# Side chains at an antibody interface with an XRE family regulator

The target is an XRE family transcriptional regulator from Microbacteriaceae.

Target sequence: MPEPSSEASRILGDRLRRRRRQLSLNQEAVAHRAGLNVSNYARIERGHGNPTFHTLIRLAAVLGLEPGELMSGFSAEHLPEPRGGPETVLIRRLR

Starting antibody Fv: VH: QVQLVQSGAEVKKPGASVKVSCKAFGYTFTDYEIHWVRQAPGQGLEWVGWIAPKDGISRYAQKFQGRVTMTRDTSISTAYMELSRLRSDDTAVYYCARFVDLPTDLYFDYWGQGTMVTVSS VL: DIQMTQSPSSVSASVGDRVTIACQASQSVKKYLNWYQQRPGKAPQLLIYKASNLHSGVPSRFSGSGSGTDFTLTINSLQPEDFATYYCQQSFKTPYTFGGGTKLEIK

Predicted complex (target, then binder):
Amino acid sequence: MPEPSSEASRILGDRLRRRRRQLSLNQEAVAHRAGLNVSNYARIERGHGNPTFHTLIRLAAVLGLEPGELMSGFSAEHLPEPRGGPETVLIRRLR
Amino acid sequence: QVQLVQSGAEVKKPGASVKVSCKAFGYTFTDYEIHWVRQAPGQGLEWVGWIAPKDGISRYAQKFQGRVTMTRDTSISTAYMELSRLRSDDTAVYYCARFVDLPTDLYFDYWGQGTMVTVSS
Amino acid sequence: DIQMTQSPSSVSASVGDRVTIACQASQSVKKYLNWYQQRPGKAPQLLIYKASNLHSGVPSRFSGSGSGTDFTLTINSLQPEDFATYYCQQSFKTPYTFGGGTKLEIK
Repeated sequence: MPEPSSEASRILGDRLRRRRRQLSLNQEAVAHRAGLNVSNYARIERGHGNPTFHTLIRLAAVLGLEPGELMSGFSAEHLPEPRGGPETVLIRRLR
Repeated sequence: QVQLVQSGAEVKKPGASVKVSCKAFGYTFTDYEIHWVRQAPGQGLEWVGWIAPKDGISRYAQKFQGRVTMTRDTSISTAYMELSRLRSDDTAVYYCARFVDLPTDLYFDYWGQGTMVTVSS
Repeated sequence: DIQMTQSPSSVSASVGDRVTIACQASQSVKKYLNWYQQRPGKAPQLLIYKASNLHSGVPSRFSGSGSGTDFTLTINSLQPEDFATYYCQQSFKTPYTFGGGTKLEIK
């Protein structure tokens, strides 16, 4: 199995899979209802998608979740370093 | 290299409970659901339910709701199925099976050897 | 619940024969249909998934076809190790249900 593209993508994919399985739905059913082809949905579920804001809202609706539930607990630390390394991050949390 | 190894045969009286274990080898236990399927002597296969080892979420066939509990211990890669208020028609071989969940493919790729549970007075 | 009906319930055949087993679902399961082989005293083993795809290590004499409600398992040139019971199973929606089985016996 390919590695997830980021920790954020892995977490989102895990949340989607968990909720889908709670509802006893297969991937095709979720994809169809969200207006996605099954390959695109599957990529998101595996942690290789970066879905648009609209796609996140549609997935939340299909899965009976508030969009905030899908987004809970994310921060910039769940993303890989920006291209060019840490020096390219213009705004940081200083502590 | 993937293997599911189940606990040994059990003989129980009506009204008792039984807990069957299923230990996983050769893969990351928390990556796959474990499903339970039973087979009465000389009969076909009947799906009981599943557990997701990562978070312990489980679902049961309506027929078993209220009498079955599925649990796991991730530290020893083991899933459990407990069936209570046993009746003679619960006599069966109980299998655990690893569930594959792909975009359009859902199947059981590896099965435990089965655990015979006999319910008799 | 989706009911799965297999026919025949048993069949006697000789080595080298071609055998066909039918499976019918009470409602469409699209291609969410699997076949399992169970030898006496053993756990089932996956044979075919998604109606027609051979699982790794399954001989090419096995084939599956169908979609919707009607499915077929075919064994070409039957071998001694093929005498077993065969089950279809739908994975379209829970509870996942199995056909009643087809026992393939040596003649």

Nothing here was measured: every structure and every effect on binding is a model's prediction.

## The heavy chain around target R18, R21 and Q22

The first variant is HC I57Y, and its predicted effect on affinity is severely detrimental. (HC and LC mark the binder's heavy and light chains, each numbered sequentially.) In CDR-H2, HC I57 rests against target R18 and Q22. Tyrosine leaves no reliably modelled complex, perhaps because its ring is too bulky here. The starting design remains the baseline, the best design so far.

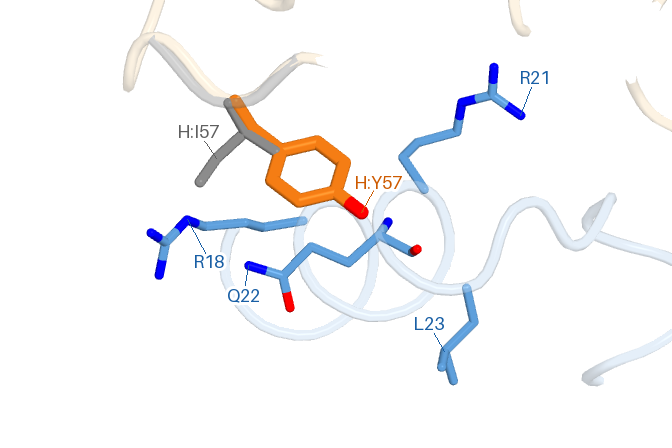
HC I57Y laid onto the baseline pose, with the old side chain gray, the new one orange, and target R18, R21, Q22 and L23 blue. These views use one predicted model apiece and draw its polar contacts as dashes; the discussion ignores those that don't recur across predictions.

Given HC I57L instead, the binder is predicted to bind the target more readily. Leucine keeps the contacts with target R18 and Q22 and also reaches R21. It matches isoleucine in size but branches farther from the backbone, which may fit the nonpolar stems of these residues better. HC I57L joins the baseline.

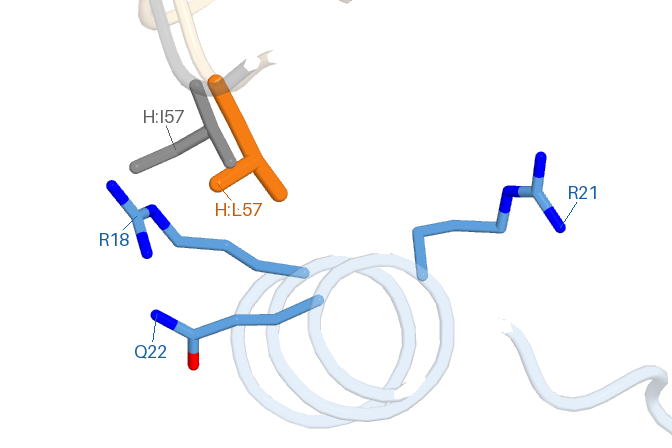
HC I57L beside target R18, R21 and Q22.

Carrying HC E33H, the binder is expected to be far weaker than the baseline. HC E33, in CDR-H1, lies against target R21 and forms a salt bridge with it. The histidine variant cannot be placed with confidence, plausibly because it lacks the negative charge that pairs with the arginine.

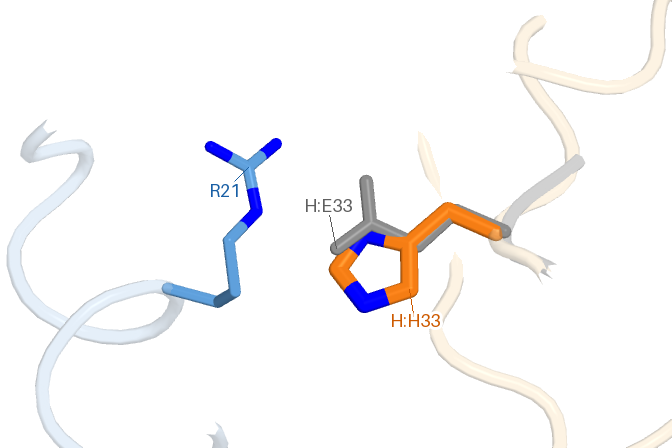
HC E33H laid onto the baseline pose, beside target R21.

## Around target N26, Q27 and E28

Introducing LC Y32M is predicted to lower binding sharply. This CDR-L1 tyrosine does two jobs, leaning on target N26 and hydrogen bonding to target E28. Methionine has neither a flat ring nor a hydroxyl, which may explain why no dependable binding arrangement emerges.

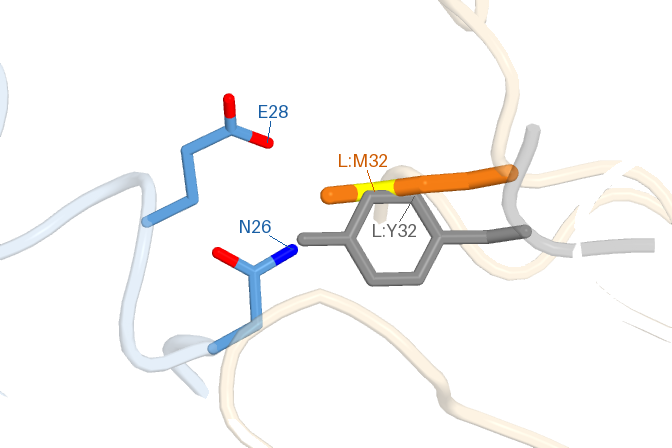
LC Y32M beside target N26 and E28.

With HC L102G, the modelled binder appears to bind more tightly. Leucine and glycine both only graze target Q27 from CDR-H3, so the contacts do not explain the gain. Glycine permits backbone angles that other residues disfavor, and it may let the loop settle more easily. The substitution is carried forward.

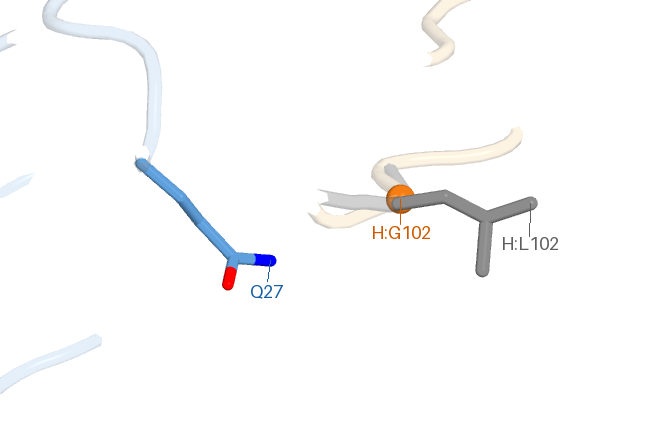
HC L102G beside target Q27.

## Charges around target R21

For LC T94E, the computed effect on affinity is beneficial. The CDR-L3 threonine hardly reaches target S24, whereas glutamate hydrogen bonds to it and forms a salt bridge with target R21. Its extra length and negative charge seem to suit both partners. Nearby, HC D55 gains packing against target R18, and HC R59 shifts its packing from target Q22 to S24. LC T94E enters the baseline.

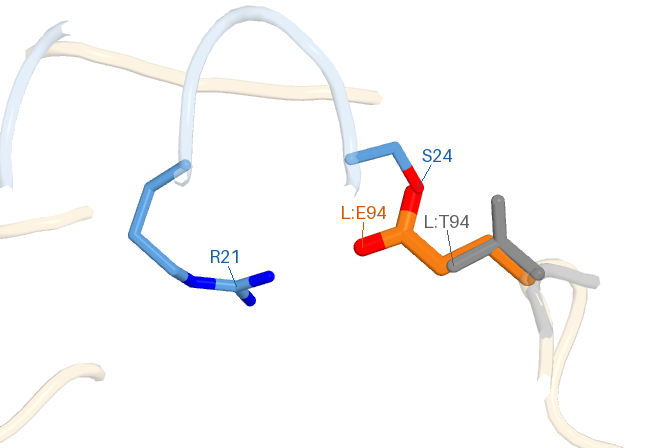
LC T94E beside target R21 and S24.

Given HC F99D, the binder is predicted to bind much less readily. The CDR-H3 phenylalanine only brushes target R21, while aspartate makes a salt bridge to it. HC E33 and HC D101 also gain bridges to target R17. However, target R21 loses its bridge to LC E94 and its packing with HC L57. Another acid may simply compete with better placed partners, so weigh each new salt bridge against what it displaces.

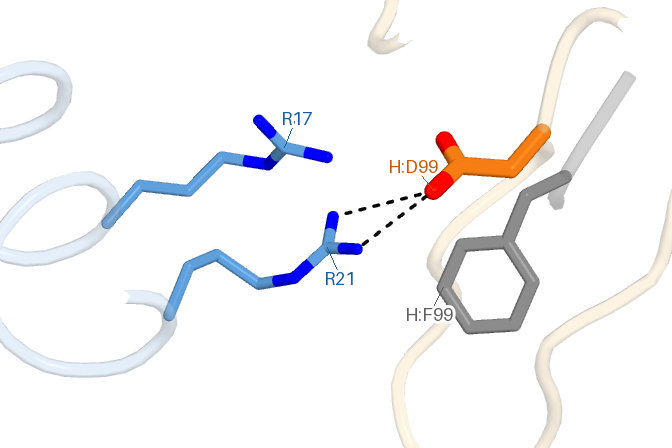
HC F99D beside target R17 and R21.

Carrying HC E33D, the binder is expected to be weaker than the baseline. Aspartate keeps the salt bridge to target R21 and adds one to target R17, but loses glutamate's packing against R21. Together with the larger setback from histidine, this suggests that the position needs both negative charge and reach.

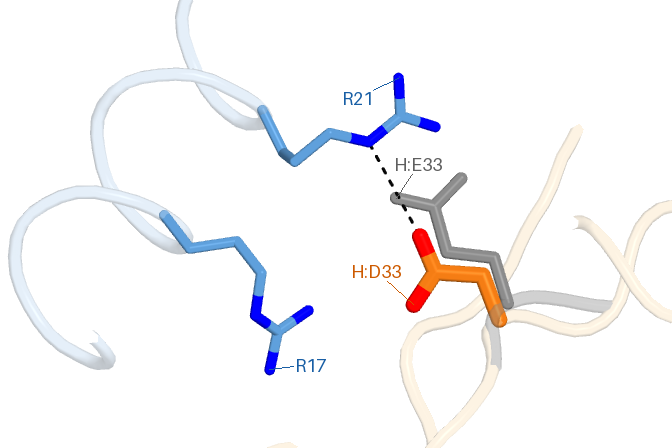
HC E33D beside target R17 and R21.

## The CDR3 loops and their neighbors

Introducing LC F92N is predicted to leave binding about the same. Either side chain at this CDR-L3 position makes only glancing contact with target N26. LC Y32 loses its packing on that residue, apparently at little cost. The baseline keeps phenylalanine.

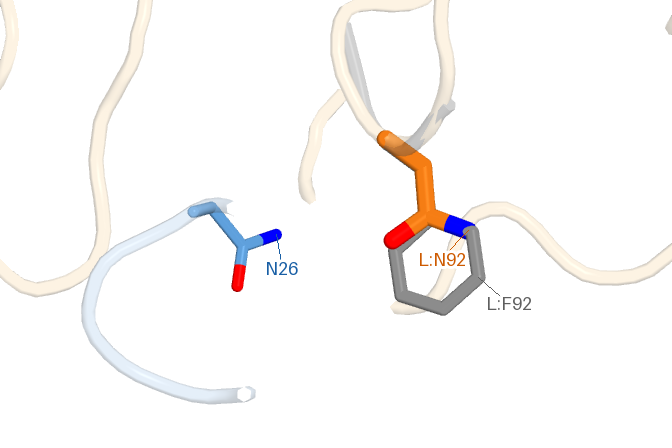
LC F92N beside target N26.

With HC V100I, the modelled binder appears to bind about as tightly as before. Neither residue holds a stable contact with the target, despite sitting in CDR-H3. LC E94 picks up packing against target S24 without a clear benefit, and valine stays.

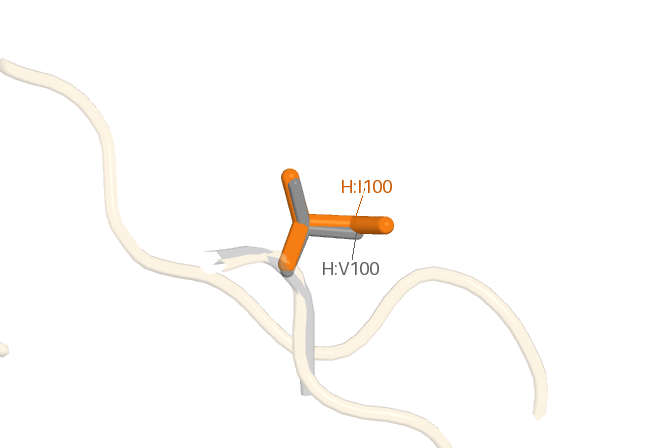
HC V100I, with no target residue close enough to draw.

For HC D101S, the predicted effect on affinity is strongly detrimental. This CDR-H3 aspartate forms a salt bridge with target R20 and a backbone hydrogen bond to target Q27, although it sits near the like charge of target E45. Serine gives no trustworthy model of the complex, suggesting that the bridge is worth more than relief from any repulsion.

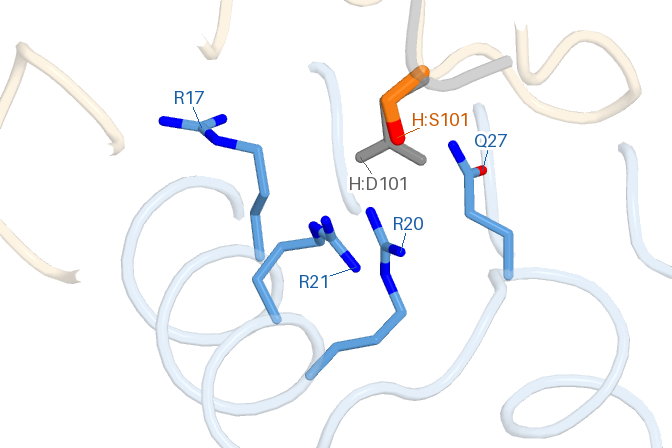
HC D101S laid onto the baseline pose, beside target R17, R20, R21 and Q27.

Given HC W50Q, the binder is predicted to bind less readily. The CDR-H2 tryptophan presses against target R21, which glutamine scarcely reaches. HC E33 and HC L57 also lose their packing on that arginine, and HC L57 slips off target R18. New contacts to target R21 from HC R59 and HC F99 do not compensate. The broad ring probably helps position the arginine for its other partners.

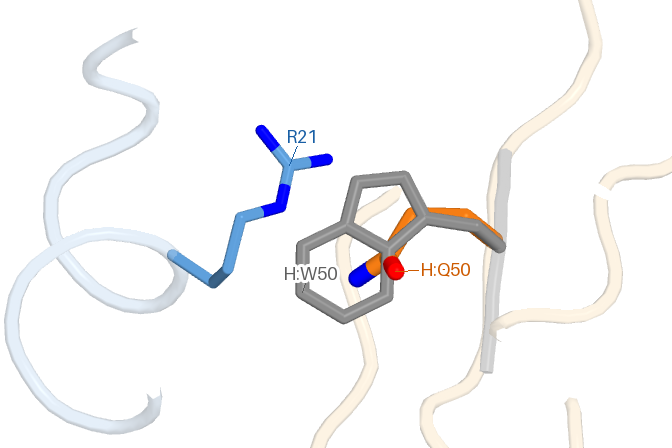
HC W50Q beside target R21.

Carrying LC F92I, the binder is expected to be little different from the baseline. Isoleucine skims target N26 just as phenylalanine does, and LC E94 gains packing against target S24. Aromatic, polar and branched residues now fare alike here, implying that this side chain contributes little. The substitution is not kept.

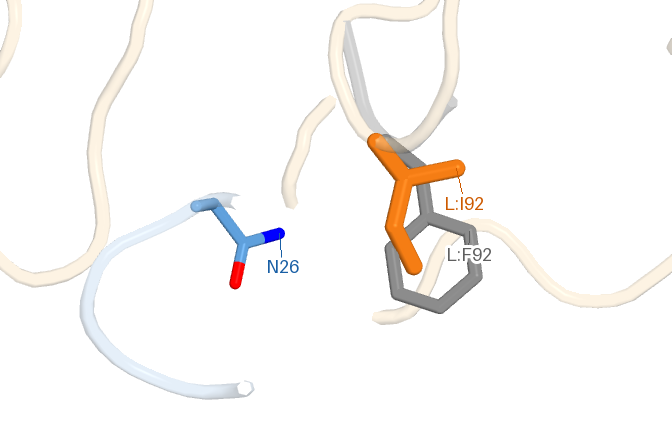
LC F92I beside target N26.

Introducing HC D101Y is predicted to lower binding greatly. Tyrosine cannot reproduce aspartate's salt bridge to target R20, and the variant's placement on the target is uncertain. Crowding may contribute, but small serine also fares badly, so the missing charge is the simpler shared explanation.

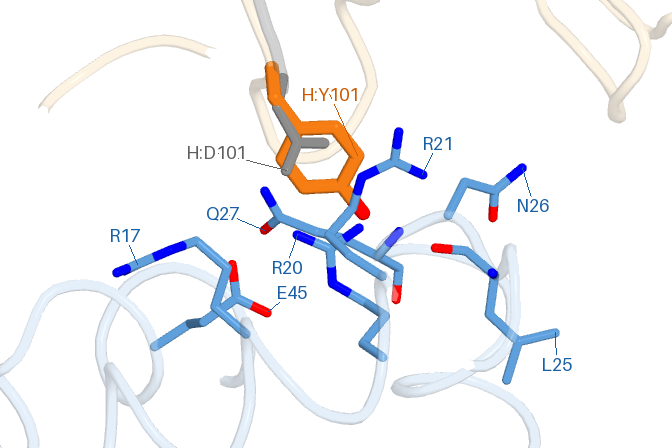
HC D101Y laid onto the baseline pose, among target residues including R17, R20, R21, Q27 and E45.

## The CDR-H3 proline and CDR-L2

With HC P103V, the modelled binder appears to bind less tightly. In the baseline, proline sits against target A42. Valine touches both target V38 and A42, and LC F92 gains a backbone hydrogen bond to target N26, but HC E33 loses its packing on target R21. Proline's ring may hold a loop shape that matters more than the added contact.

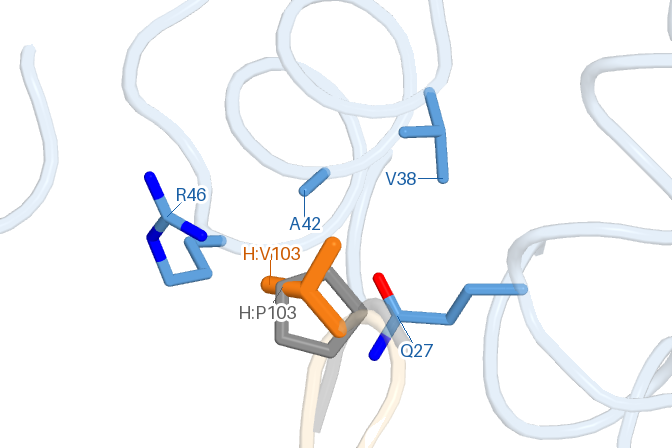
HC P103V beside target Q27, V38, A42 and R46.

For HC P103G, the computed effect on affinity is detrimental. Glycine trades the contact with target A42 for a backbone hydrogen bond to target Q27. Although some packing is gained elsewhere, HC D101 loses its own bond to target Q27, and HC R59 loses its bond to the backbone of target Q22. That both replacements fall short again points to proline's backbone restraint.

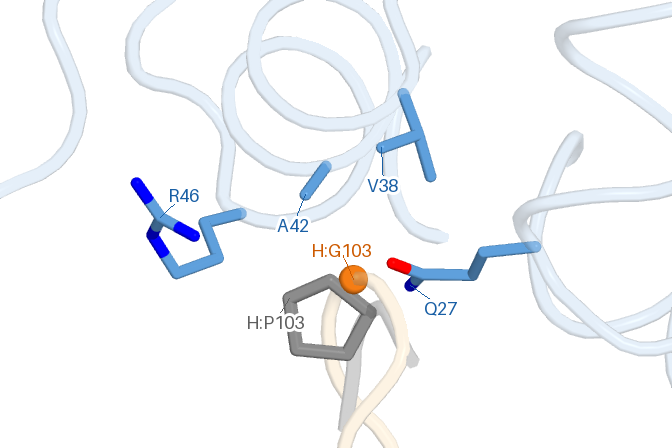
HC P103G beside target Q27, V38, A42 and R46.

Given LC N53T, the binder is predicted to bind much as before. Neither asparagine nor threonine at this CDR-L2 position makes lasting contact with the target, so there is probably little to gain or lose. The baseline is unchanged.

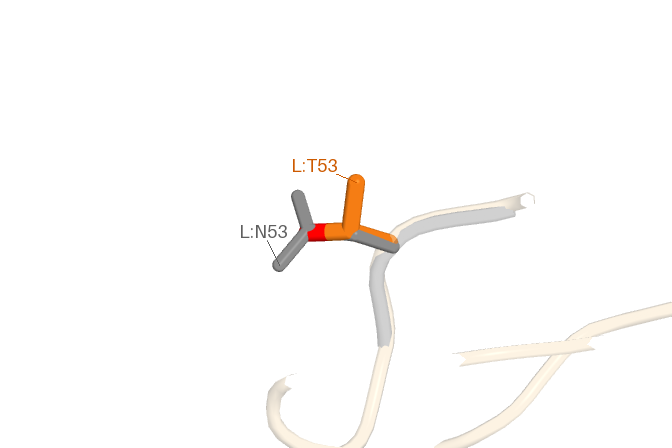
LC N53T, with no target residue close enough to draw.

## The whole interface

The best design combines HC I57L + HC L102G + LC T94E. It is predicted to bind far better than the starting design, and its interface is modelled with confidence.

Final sequence: VH: QVQLVQSGAEVKKPGASVKVSCKAFGYTFTDYEIHWVRQAPGQGLEWVGWIAPKDGLSRYAQKFQGRVTMTRDTSISTAYMELSRLRSDDTAVYYCARFVDGPTDLYFDYWGQGTMVTVSS VL: DIQMTQSPSSVSASVGDRVTIACQASQSVKKYLNWYQQRPGKAPQLLIYKASNLHSGVPSRFSGSGSGTDFTLTINSLQPEDFATYYCQQSFKEPYTFGGGTKLEIK

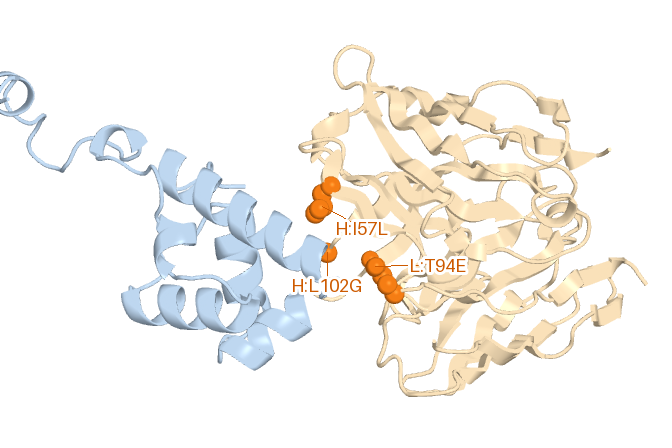
The final complex, with the target pale blue, the binder pale orange and the side chains that differ from the start as orange spheres.

The predictions favor a binder that meets the target's helical arginines with both charge and packing. Around target R21, that means glutamates at HC 33 and LC 94, tryptophan at HC 50 and leucine at HC 57. HC D101 supplies the acid for target R20, and HC D55, which is never varied, does so for target R18.

In CDR-H3, the favored pairing is HC G102, whose backbone hydrogen bonds to target Q27 in the final model, followed by rigid HC P103 against target A42. Tyrosine is preferred at LC 32, facing target N26 and E28. HC 100, LC 53 and LC 92 appear indifferent to the substitutions tried.

The predictions argue against neutralizing HC 33 or HC 101, shortening HC 33, placing bulky tyrosine at HC 57, and giving up the rings at HC 50, HC 103 or LC 32. They also disfavor an extra acid at HC 99, where a new salt bridge comes at the expense of existing contacts.